Biochemist: How does a binder cover exposed hydrophobic side chains while satisfying nearby polar groups and the backbone of a strand edge? That is the problem at this site on a putative bacterial pterin-4-alpha-carbinolamine dehydratase.

The target is: MEPSGRAHIQPGRDTMTHPEPLAERHCSPCHGETPLATDSERQQWLAELQDWSIGGDHHLVRKFGFPDFLLALAHVQQIGELAEQLGHHPDLSLGWGRVEVKIFTHAVDGLTELDFILAARIDQLSGSK

The starting 68-residue minibinder is: SSEAEFLRVLRRYLKMGYIAAIDKDGTIHDKPSDDLSKYIPVYIEYGDETYKAYLLTKKEFIEKLKNQ

In silico complex, binder last:
């Protein structure tokens, strides 16, 4: 028997030929040893997002506009339900016809892959279009 | 005034069940339970005022209607 093998299949944190889109990825809840996203990862992942920016090398932020308060409120509810499903919660601000979403990982006081996964899933909500 | 209209809108949404509680000046109004972890925390902004509110999910809102 022999197979020389092939060692193992552990995709690293670098790019693969066909990595899953961010919105389809799954990640464990973050903790104090979770790695921060590297500059290369942030550039790659930000390119998959819509209208998000990085503030202070610390958090993702996106602002949404709506015709009225009820539509903005509905968007906040969709985001909150999604955040519960992921076990990862953004900071949400709501005004008349506007929503602001800020995402970072408190355990490491910075950006991780899970922040980008949440942002990508938020982009797929109907109120994000 | 526009503040009075904004507060009227918030009270309407509280009555409709979209907002479960509002923290104003450190006081929680209309809290359905002491466990707020199942609600969606959100900061509601009006002018220079900020209110922390706790929203029901659609699932919890539907369950609230069934238990009425």
């Amino acid at each position: 028997m022999e197979p020389s093998g092939r060692a193992h299949i552990q995709p690293g944190r670098d790019t693969m030929t066909h990595p899953e889109p961010l919105a389809e990825r799954h990640c464990s809840p973050c903790h104090g040893e979770t790695p921060l996203a590297t500059d290369s990862e942030r550039q790659q992942w930000l390119a998959e997002l819509q209208d998000w920016s990085i503030g202070g090398d610390h958090h993702l932020v996106r602002k949404f506009g709506f015709p009225d308060f009820l539509l903005a409120l509905a968007h906040v509810q969709q985001i909150g339900e999604l955040a519960e499903q992921l076990g990862h919660h953004p900071d949400l601000s709501l005004g008349w016809g506007r929503v602001e979403v800020k995402i970072f990982t408190h355990a490491v006081d910075g950006l991780t892959e899970l922040d980008f996964i949440l942002a990508a899933r938020i982009d797929q909500l109907s109120g994000s279009k | 005034s526009s503040e009075a209209e904004f507060l009227r809108v918030l009270r309407r949404y509280l009555k409709m069940g979209y907002i479960a509680a509002i923290d104003k000046d450190g006081t929680i109004h209309d809290k359905p339970s002491d466990d707020l972890s199942k609600y969606i925390p959100v900061y509601i902004e009006y002018g220079d005022e900020t209110y922390k509110a706790y929203l029901l999910t659609k699932k919890e809102f539907i369950e609230k209607l069934k238990n009425q």

Structural biologist: Every structure and binding effect we discuss is computed rather than measured.

Biochemist: On binder strand 2, Val42 contacts target Val76, Leu92 and Ser93, Ile44 meets Leu94, and Glu45 pairs with Leu94's backbone and salt-bridges Arg98. Is Val42Ala/Ile44Leu/Glu45Arg a gain or a loss?

Structural biologist: A large predicted loss, with no reliable pose. Reduced packing and repulsion from target Arg98 may both contribute.

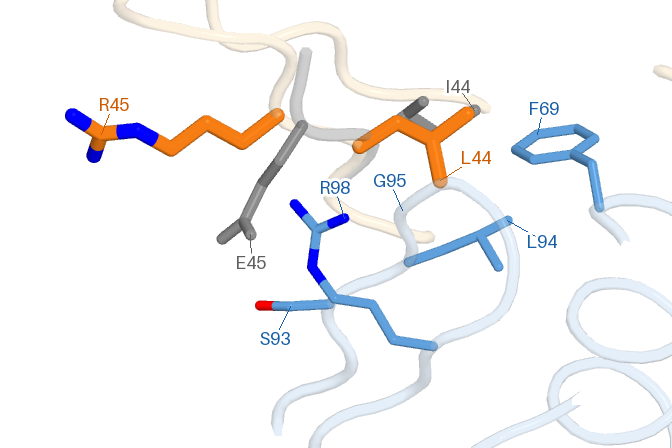
Glu45Arg/Ile44Leu overlaid on the earlier pose, with old side chains gray, new ones orange, and target residues, including Leu94 and Arg98, blue. Each close-up shows one of several predicted models, with close polar atoms joined by dashes; the text follows the consensus of the predictions, so the two can differ.

Biochemist: Ala53, on binder strand 3, makes no stable contact. Verdict on Ala53Ile?

Structural biologist: Strongly detrimental in the prediction, and docking becomes uncertain. The contacts don't explain why.

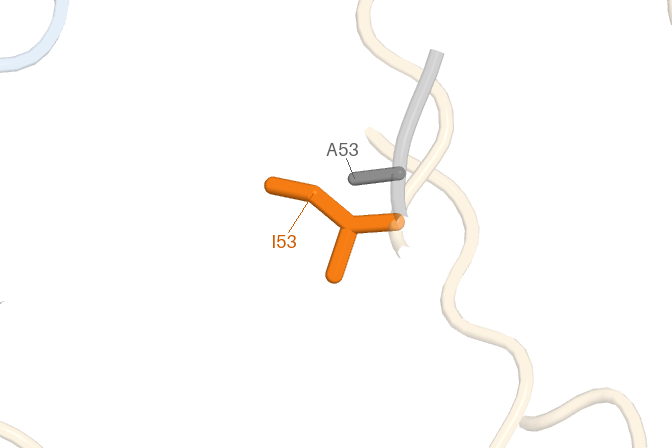
Ala53Ile, with no target residue close enough to draw.

Biochemist: Binder Tyr43 pairs with the backbone of target Leu92 and Leu94, Ile44 touches Leu94, and Leu55 covers Leu73 and Val76. How would Tyr43Asp/Ile44His/Leu55Met compare?

Structural biologist: Much lower predicted affinity, without a settled pose. Polar replacements probably suit this hydrophobic patch poorly.

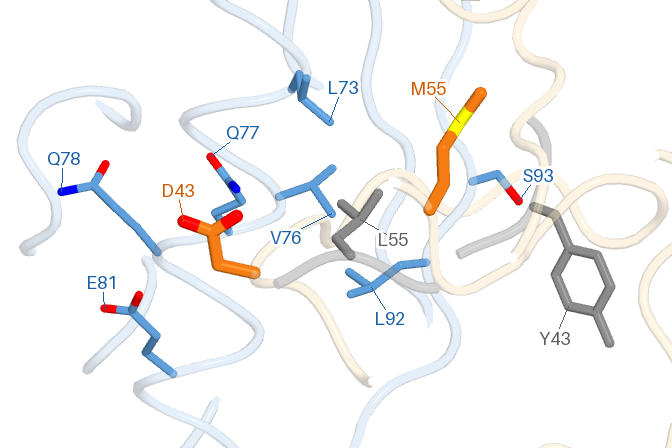
Leu55Met/Tyr43Asp overlaid on the earlier pose near target Leu73, Val76 and Leu92.

Biochemist: Would Val42Tyr/Glu45Asp/Lys59Pro give me a better binder? It alters the contacts with target Val76 and Arg98, plus a lysine grazing Glu81.

Structural biologist: No, a far worse one is predicted, with no dependable placement. Tyrosine may crowd the interface, and proline may disturb binder helix 2.

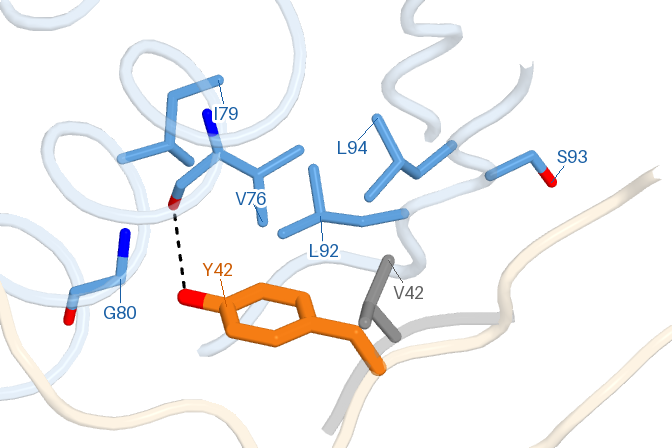
Val42Tyr beside target Val76, Leu92 and Ser93.

Biochemist: Binder Ser37 brushes target Glu84, Pro41 brushes Leu92, and Tyr43 pairs with the target strand. Does binding go down after Ser37His/Pro41Tyr/Tyr43Ile?

Structural biologist: Yes, predicted binding falls sharply, and no convincing complex forms. The pairing strand may change shape.

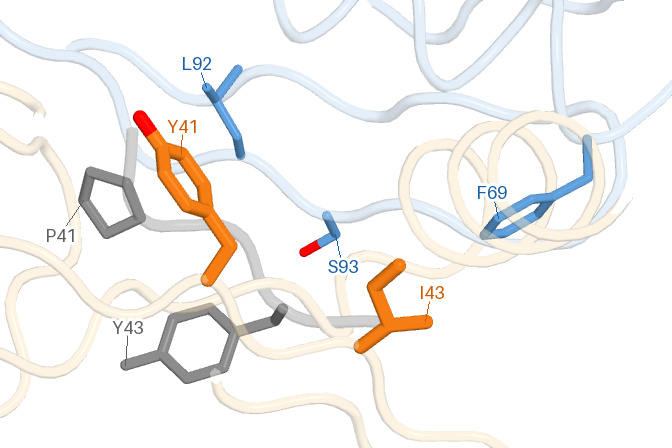
Tyr43Ile/Pro41Tyr overlaid on the earlier pose near target Leu92 and Ser93.

Biochemist: Binder Leu10 rests on target Phe69, Ile40 on Gln77 and Gly80, and Glu45 bridges to Arg98. Is Leu10Val/Ile40Leu/Glu45Phe a gain or a loss?

Structural biologist: A computed loss, with the pose unresolved. Shortening the leucine and removing the salt bridge could both matter.

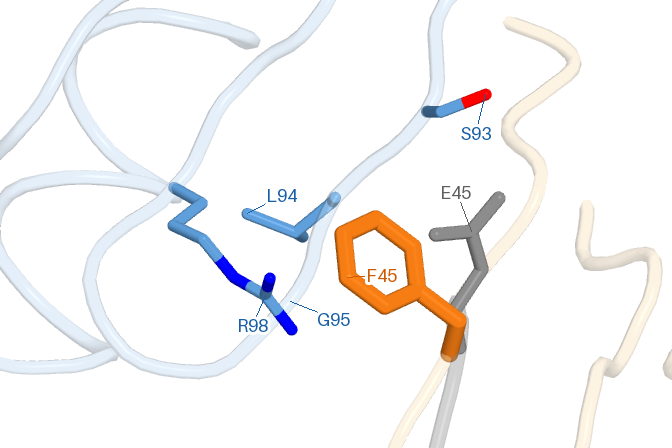
Glu45Phe near target Leu94 and Arg98.

Biochemist: Binder Glu45 has that salt bridge, Lys58 makes a backbone hydrogen bond to target Glu81, and Lys59 skims it. Verdict on Glu45Arg/Lys58Leu/Lys59Phe?

Structural biologist: Detrimental as modelled, with no trustworthy pose, perhaps because arginine faces target Arg98. The start remains the best design so far.

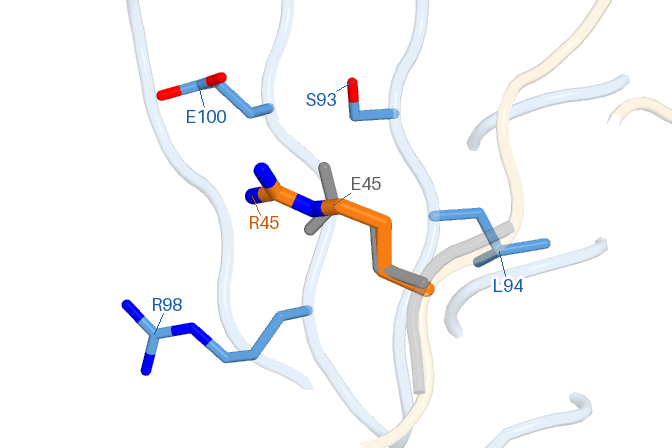
Glu45Arg near target Arg98 and Glu100.

Biochemist: Leading into binder helix 2, Leu56 and Lys58 make backbone hydrogen bonds to target Gln77 and Glu81 respectively, and Thr57 leans on Glu81. How would Leu56Pro/Thr57Pro/Lys58Ser compare?

Structural biologist: Higher predicted affinity, so all three carry forward. Pro56 keeps its bond, Pro57 has no steady contact, and Ser58 grazes target Gln77 and Glu81. Binder Val9 leaves target Phe69, but Tyr18 gains target Leu70, and Phe61 gains target Leu73 and Ala74. A stiffer loop may bring those rings onto the hydrophobic helix face.

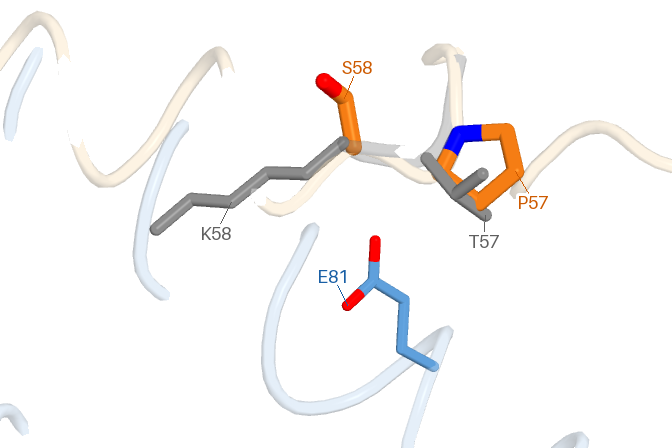
Lys58Ser/Thr57Pro beside target Glu81.

Biochemist: Binder Pro56 now holds the backbone bond to target Gln77. Would Pro56Ile give me a better binder?

Structural biologist: No, a worse one, by prediction. The bond survives and binder Tyr13 picks up target Leu73, but the new Tyr18 and Phe61 contacts vanish. Branching next to the backbone may reshape the loop.

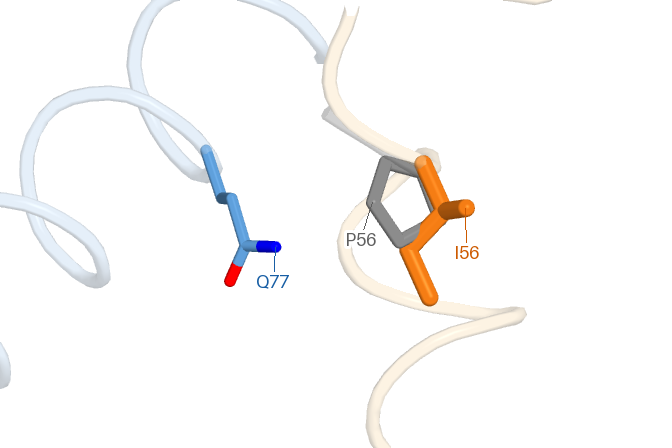
Pro56Ile beside target Gln77.

Biochemist: Binder Leu55 sits against target Leu73, Val76 and Gln77, Pro57 is free, and Leu65 skims target Leu70 and Ala74. Does binding drop with Leu55His/Pro57His/Leu65Ile?

Structural biologist: Yes, steeply in the model, leaving no credible pose. Histidine may be too polar for Leu55's place.

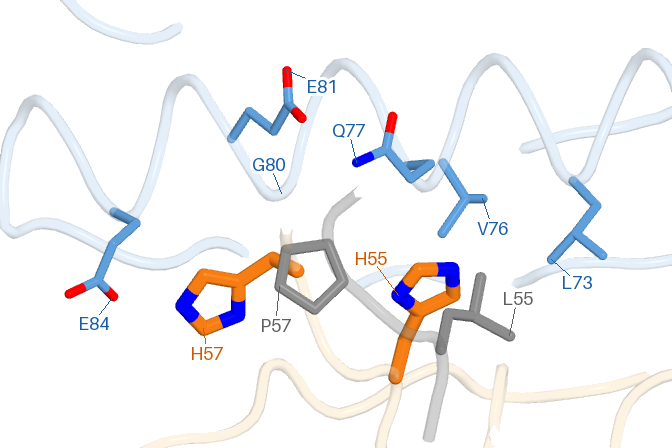
Leu55His/Pro57His near target Leu73, Val76 and Glu81.

Biochemist: Binder Glu45 still engages target Leu94 and Arg98, while Thr50 and Ala53 on strand 3 lack lasting contacts. Is Glu45Gln/Thr50Lys/Ala53Ile a gain or a loss?

Structural biologist: A large predicted gain, making this the best design so far. Gln45 loses the salt bridge but pairs with the backbone of both target Leu92 and Leu94. Lys50 stays free, and Ile53 brushes target Leu73. Binder Phe6 gains target Leu94, Val9 regains Phe69, Ile40 trades Gln77 for Glu81, and Val42 leaves Leu92 and Ser93. The strand pairing seems to shift. Ala53Ile alone hurts the starting design, so context evidently matters, and no single mutation earns the credit.

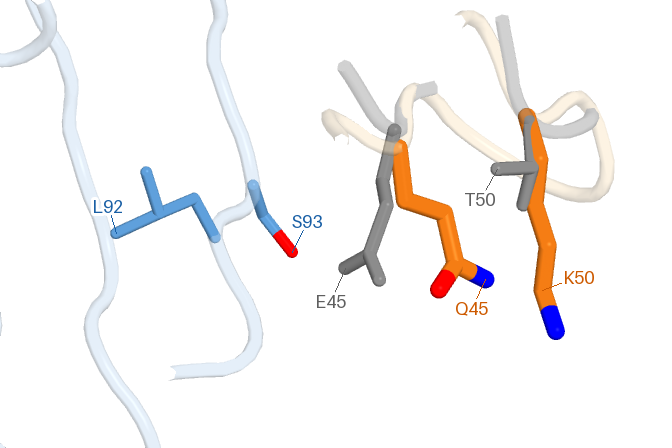
Glu45Gln/Thr50Lys near target Leu92 and Ser93, with the old binder overlaid on the new pose.

Biochemist: Binder Pro56 retains its backbone bond to target Gln77. Verdict on Pro56Lys?

Structural biologist: Predicted to be severely detrimental, with no clear docking. This loop position may tolerate charge poorly.

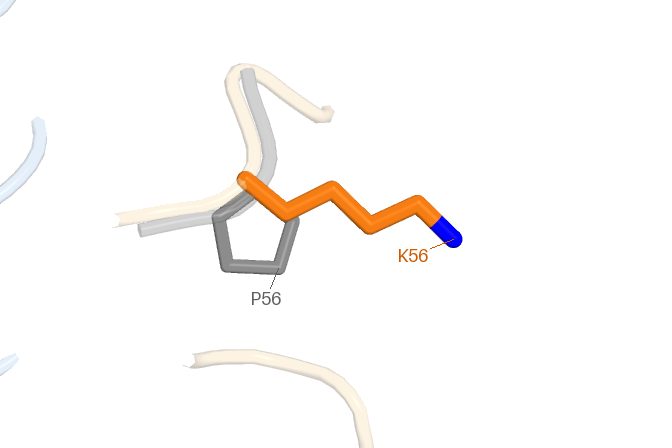
Pro56Lys overlaid on the earlier pose, with no target residue in drawing range.

Biochemist: On binder helix 1, Phe6 contacts target Phe69, Leu94 and Trp96, and Tyr13 covers Phe69 and Leu70. Binder Pro41 meets target Glu84. How would Phe6Ile/Tyr13His/Pro41Val compare?

Structural biologist: Far lower computed affinity and an uncertain pose. Smaller side chains probably cover the aromatic patch less well.

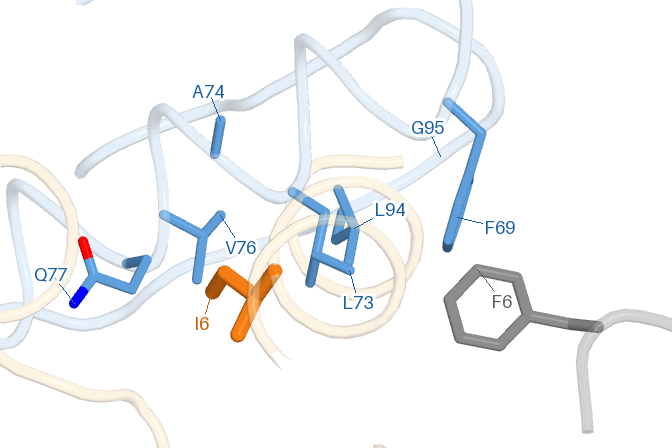
Phe6Ile overlaid on the earlier pose near target Phe69 and Leu94.

Biochemist: Phe6Trp/Tyr13Asn/Ile19Val changes those same rings and a loop residue lying on target Leu73. Would that be a better binder?

Structural biologist: No, it is expected to be much worse, and cannot be placed reliably. Tryptophan may be too bulky, while asparagine gives up a broad packing surface.

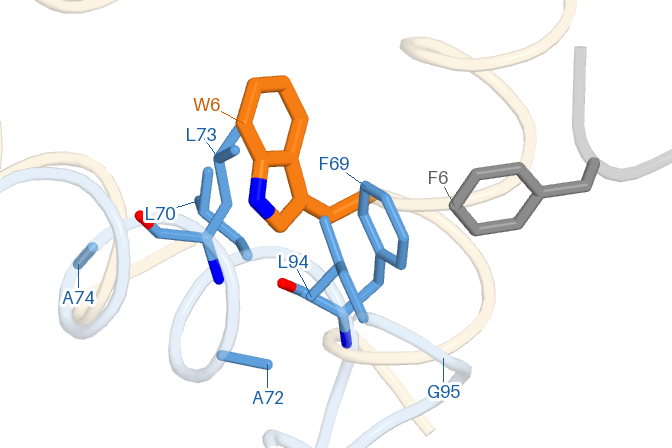
Phe6Trp overlaid on the earlier pose near target Phe69, Leu73 and Leu94.

Biochemist: Binder Tyr43 now only grazes target Leu92, and Pro57 grazes Gln77 and Glu81. Binder Phe61 is modelled here against target Glu81, Glu84 and Gln85. Does binding fall after Tyr43Met/Pro57His/Phe61Asn?

Structural biologist: Yes, the predicted fall is large. Met43 pairs with the backbone of target Leu92 and Leu94, and His57 brushes Glu81 and Glu84, but Asn61 disengages and binder Tyr46 loses target Trp96. Lost aromatic packing may outweigh the added pairing.

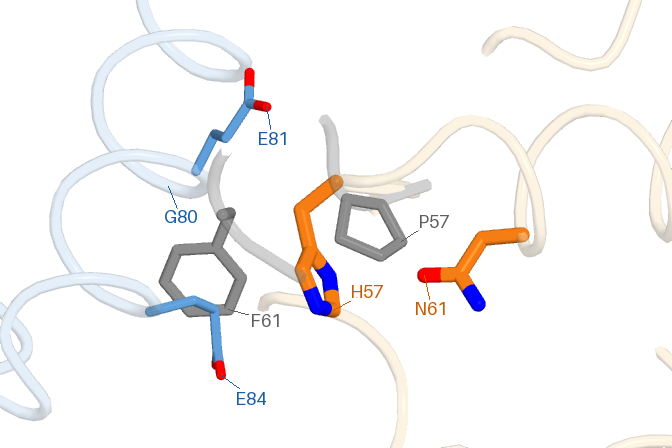
Phe61Asn/Pro57His near target Glu81 and Glu84, with the old binder overlaid on the new pose.

Biochemist: With binder Tyr13 on target Phe69 and Leu70, Pro41 on Glu84, and Tyr43 near Leu92, is Tyr13Asp/Pro41Glu/Tyr43Met a gain or a loss?

Structural biologist: A heavy predicted loss, without a defined pose. Carboxylates probably suit neither the hydrophobic patch nor target Glu84.

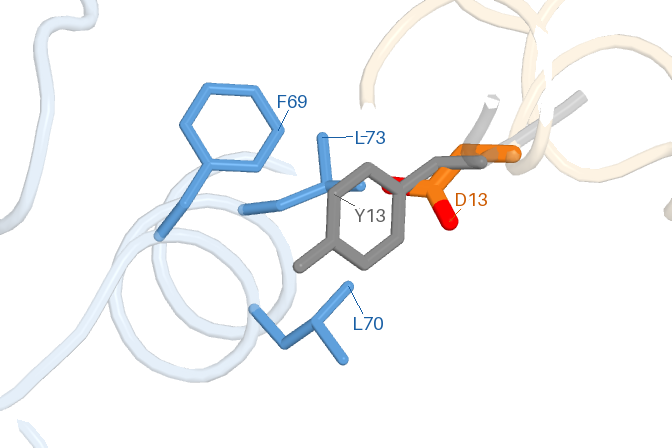
Tyr13Asp beside target Phe69, Leu70 and Leu73.

Biochemist: Tyr18, in a binder loop, lies against target Leu70. Verdict on Tyr18Arg?

Structural biologist: Highly detrimental, as computed. Arg18 keeps that contact and binder Ile44 gains target Leu92, but binder Phe6 and Tyr46 both lose target Trp96. The ring may help orient the whole binder.

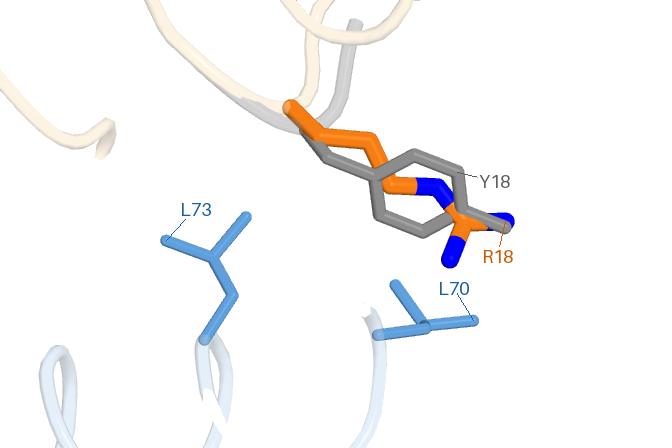
Tyr18Arg beside target Leu70 and Leu73.

Biochemist: Pro56Leu restores the original residue at the backbone bond to target Gln77. How would affinity compare?

Structural biologist: It is predicted to be higher, so leucine is kept. The bond persists, and binder Tyr13 gains target Leu73. The isoleucine design gains that contact too, so it cannot be the whole explanation. Leucine may simply fit this loop better.

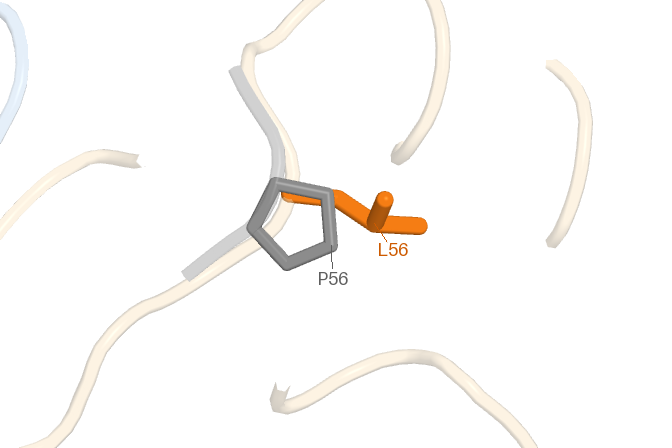
Pro56Leu, with no target residue near enough to show.

Biochemist: Binder Gln45 pairs with the target strand, Leu55 covers target Leu73, Val76 and Gln77, and Leu56 bonds to Gln77. Does binding go down with Gln45Glu/Leu55Val/Leu56Asn?

Structural biologist: Yes, predicted binding drops greatly, and no firm pose emerges. Valine's shorter reach, the restored charge or a more polar loop could be responsible.

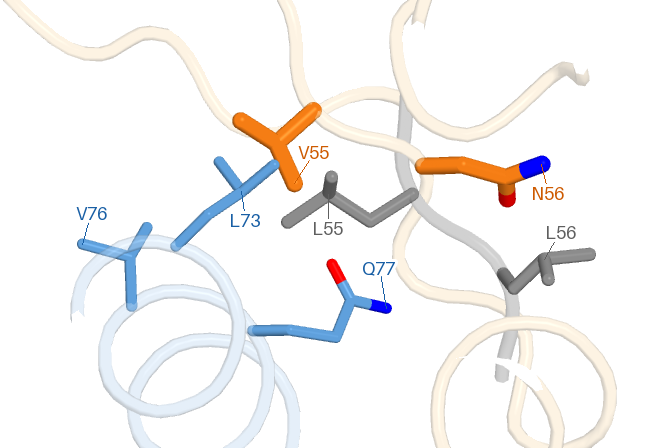
Leu55Val/Leu56Asn near target Leu73, Val76 and Gln77.

Biochemist: Which design comes out best overall?

Structural biologist: The one carrying Glu45Gln/Thr50Lys/Ala53Ile/Thr57Pro/Lys58Ser, predicted to bind far better than the start, with a confidently modelled interface.

Its sequence is: SSEAEFLRVLRRYLKMGYIAAIDKDGTIHDKPSDDLSKYIPVYIQYGDEKYKIYLLPSKEFIEKLKNQ

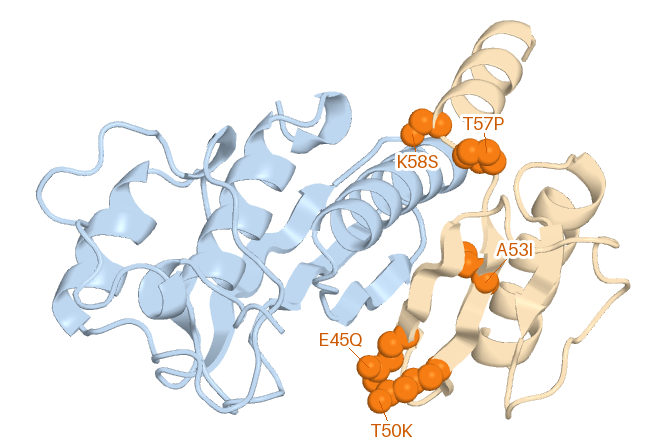
The final complex, with the target pale blue, the binder pale orange, and side chains differing from the start as orange spheres.

Biochemist: So what does this target want from a binder?

Structural biologist: The predictions favor broad hydrophobic coverage of target Phe69, Leu70 and Leu73, using rings at binder positions 6, 13, 18 and 61, supported by aliphatic Val9, Leu10, Ile19 and Leu65. Binder Val42 and Leu55 cover target Val76, and Ile44 covers target Leu94.

They also favor hydrogen bonds around that patch. Binder Gln45 pairs with the target strand through its backbone, with no need for a salt bridge. Leu56, the preferred residue among those tried there, makes a backbone bond to target Gln77, and small, polar Ser58 bonds to target Gln77 and Glu81.

They disfavor arginine at binder position 18 and isoleucine or lysine at 56. Shrinking the hydrophobic contact residues or making them polar also looks unfavorable, though that evidence comes mostly from combined mutations.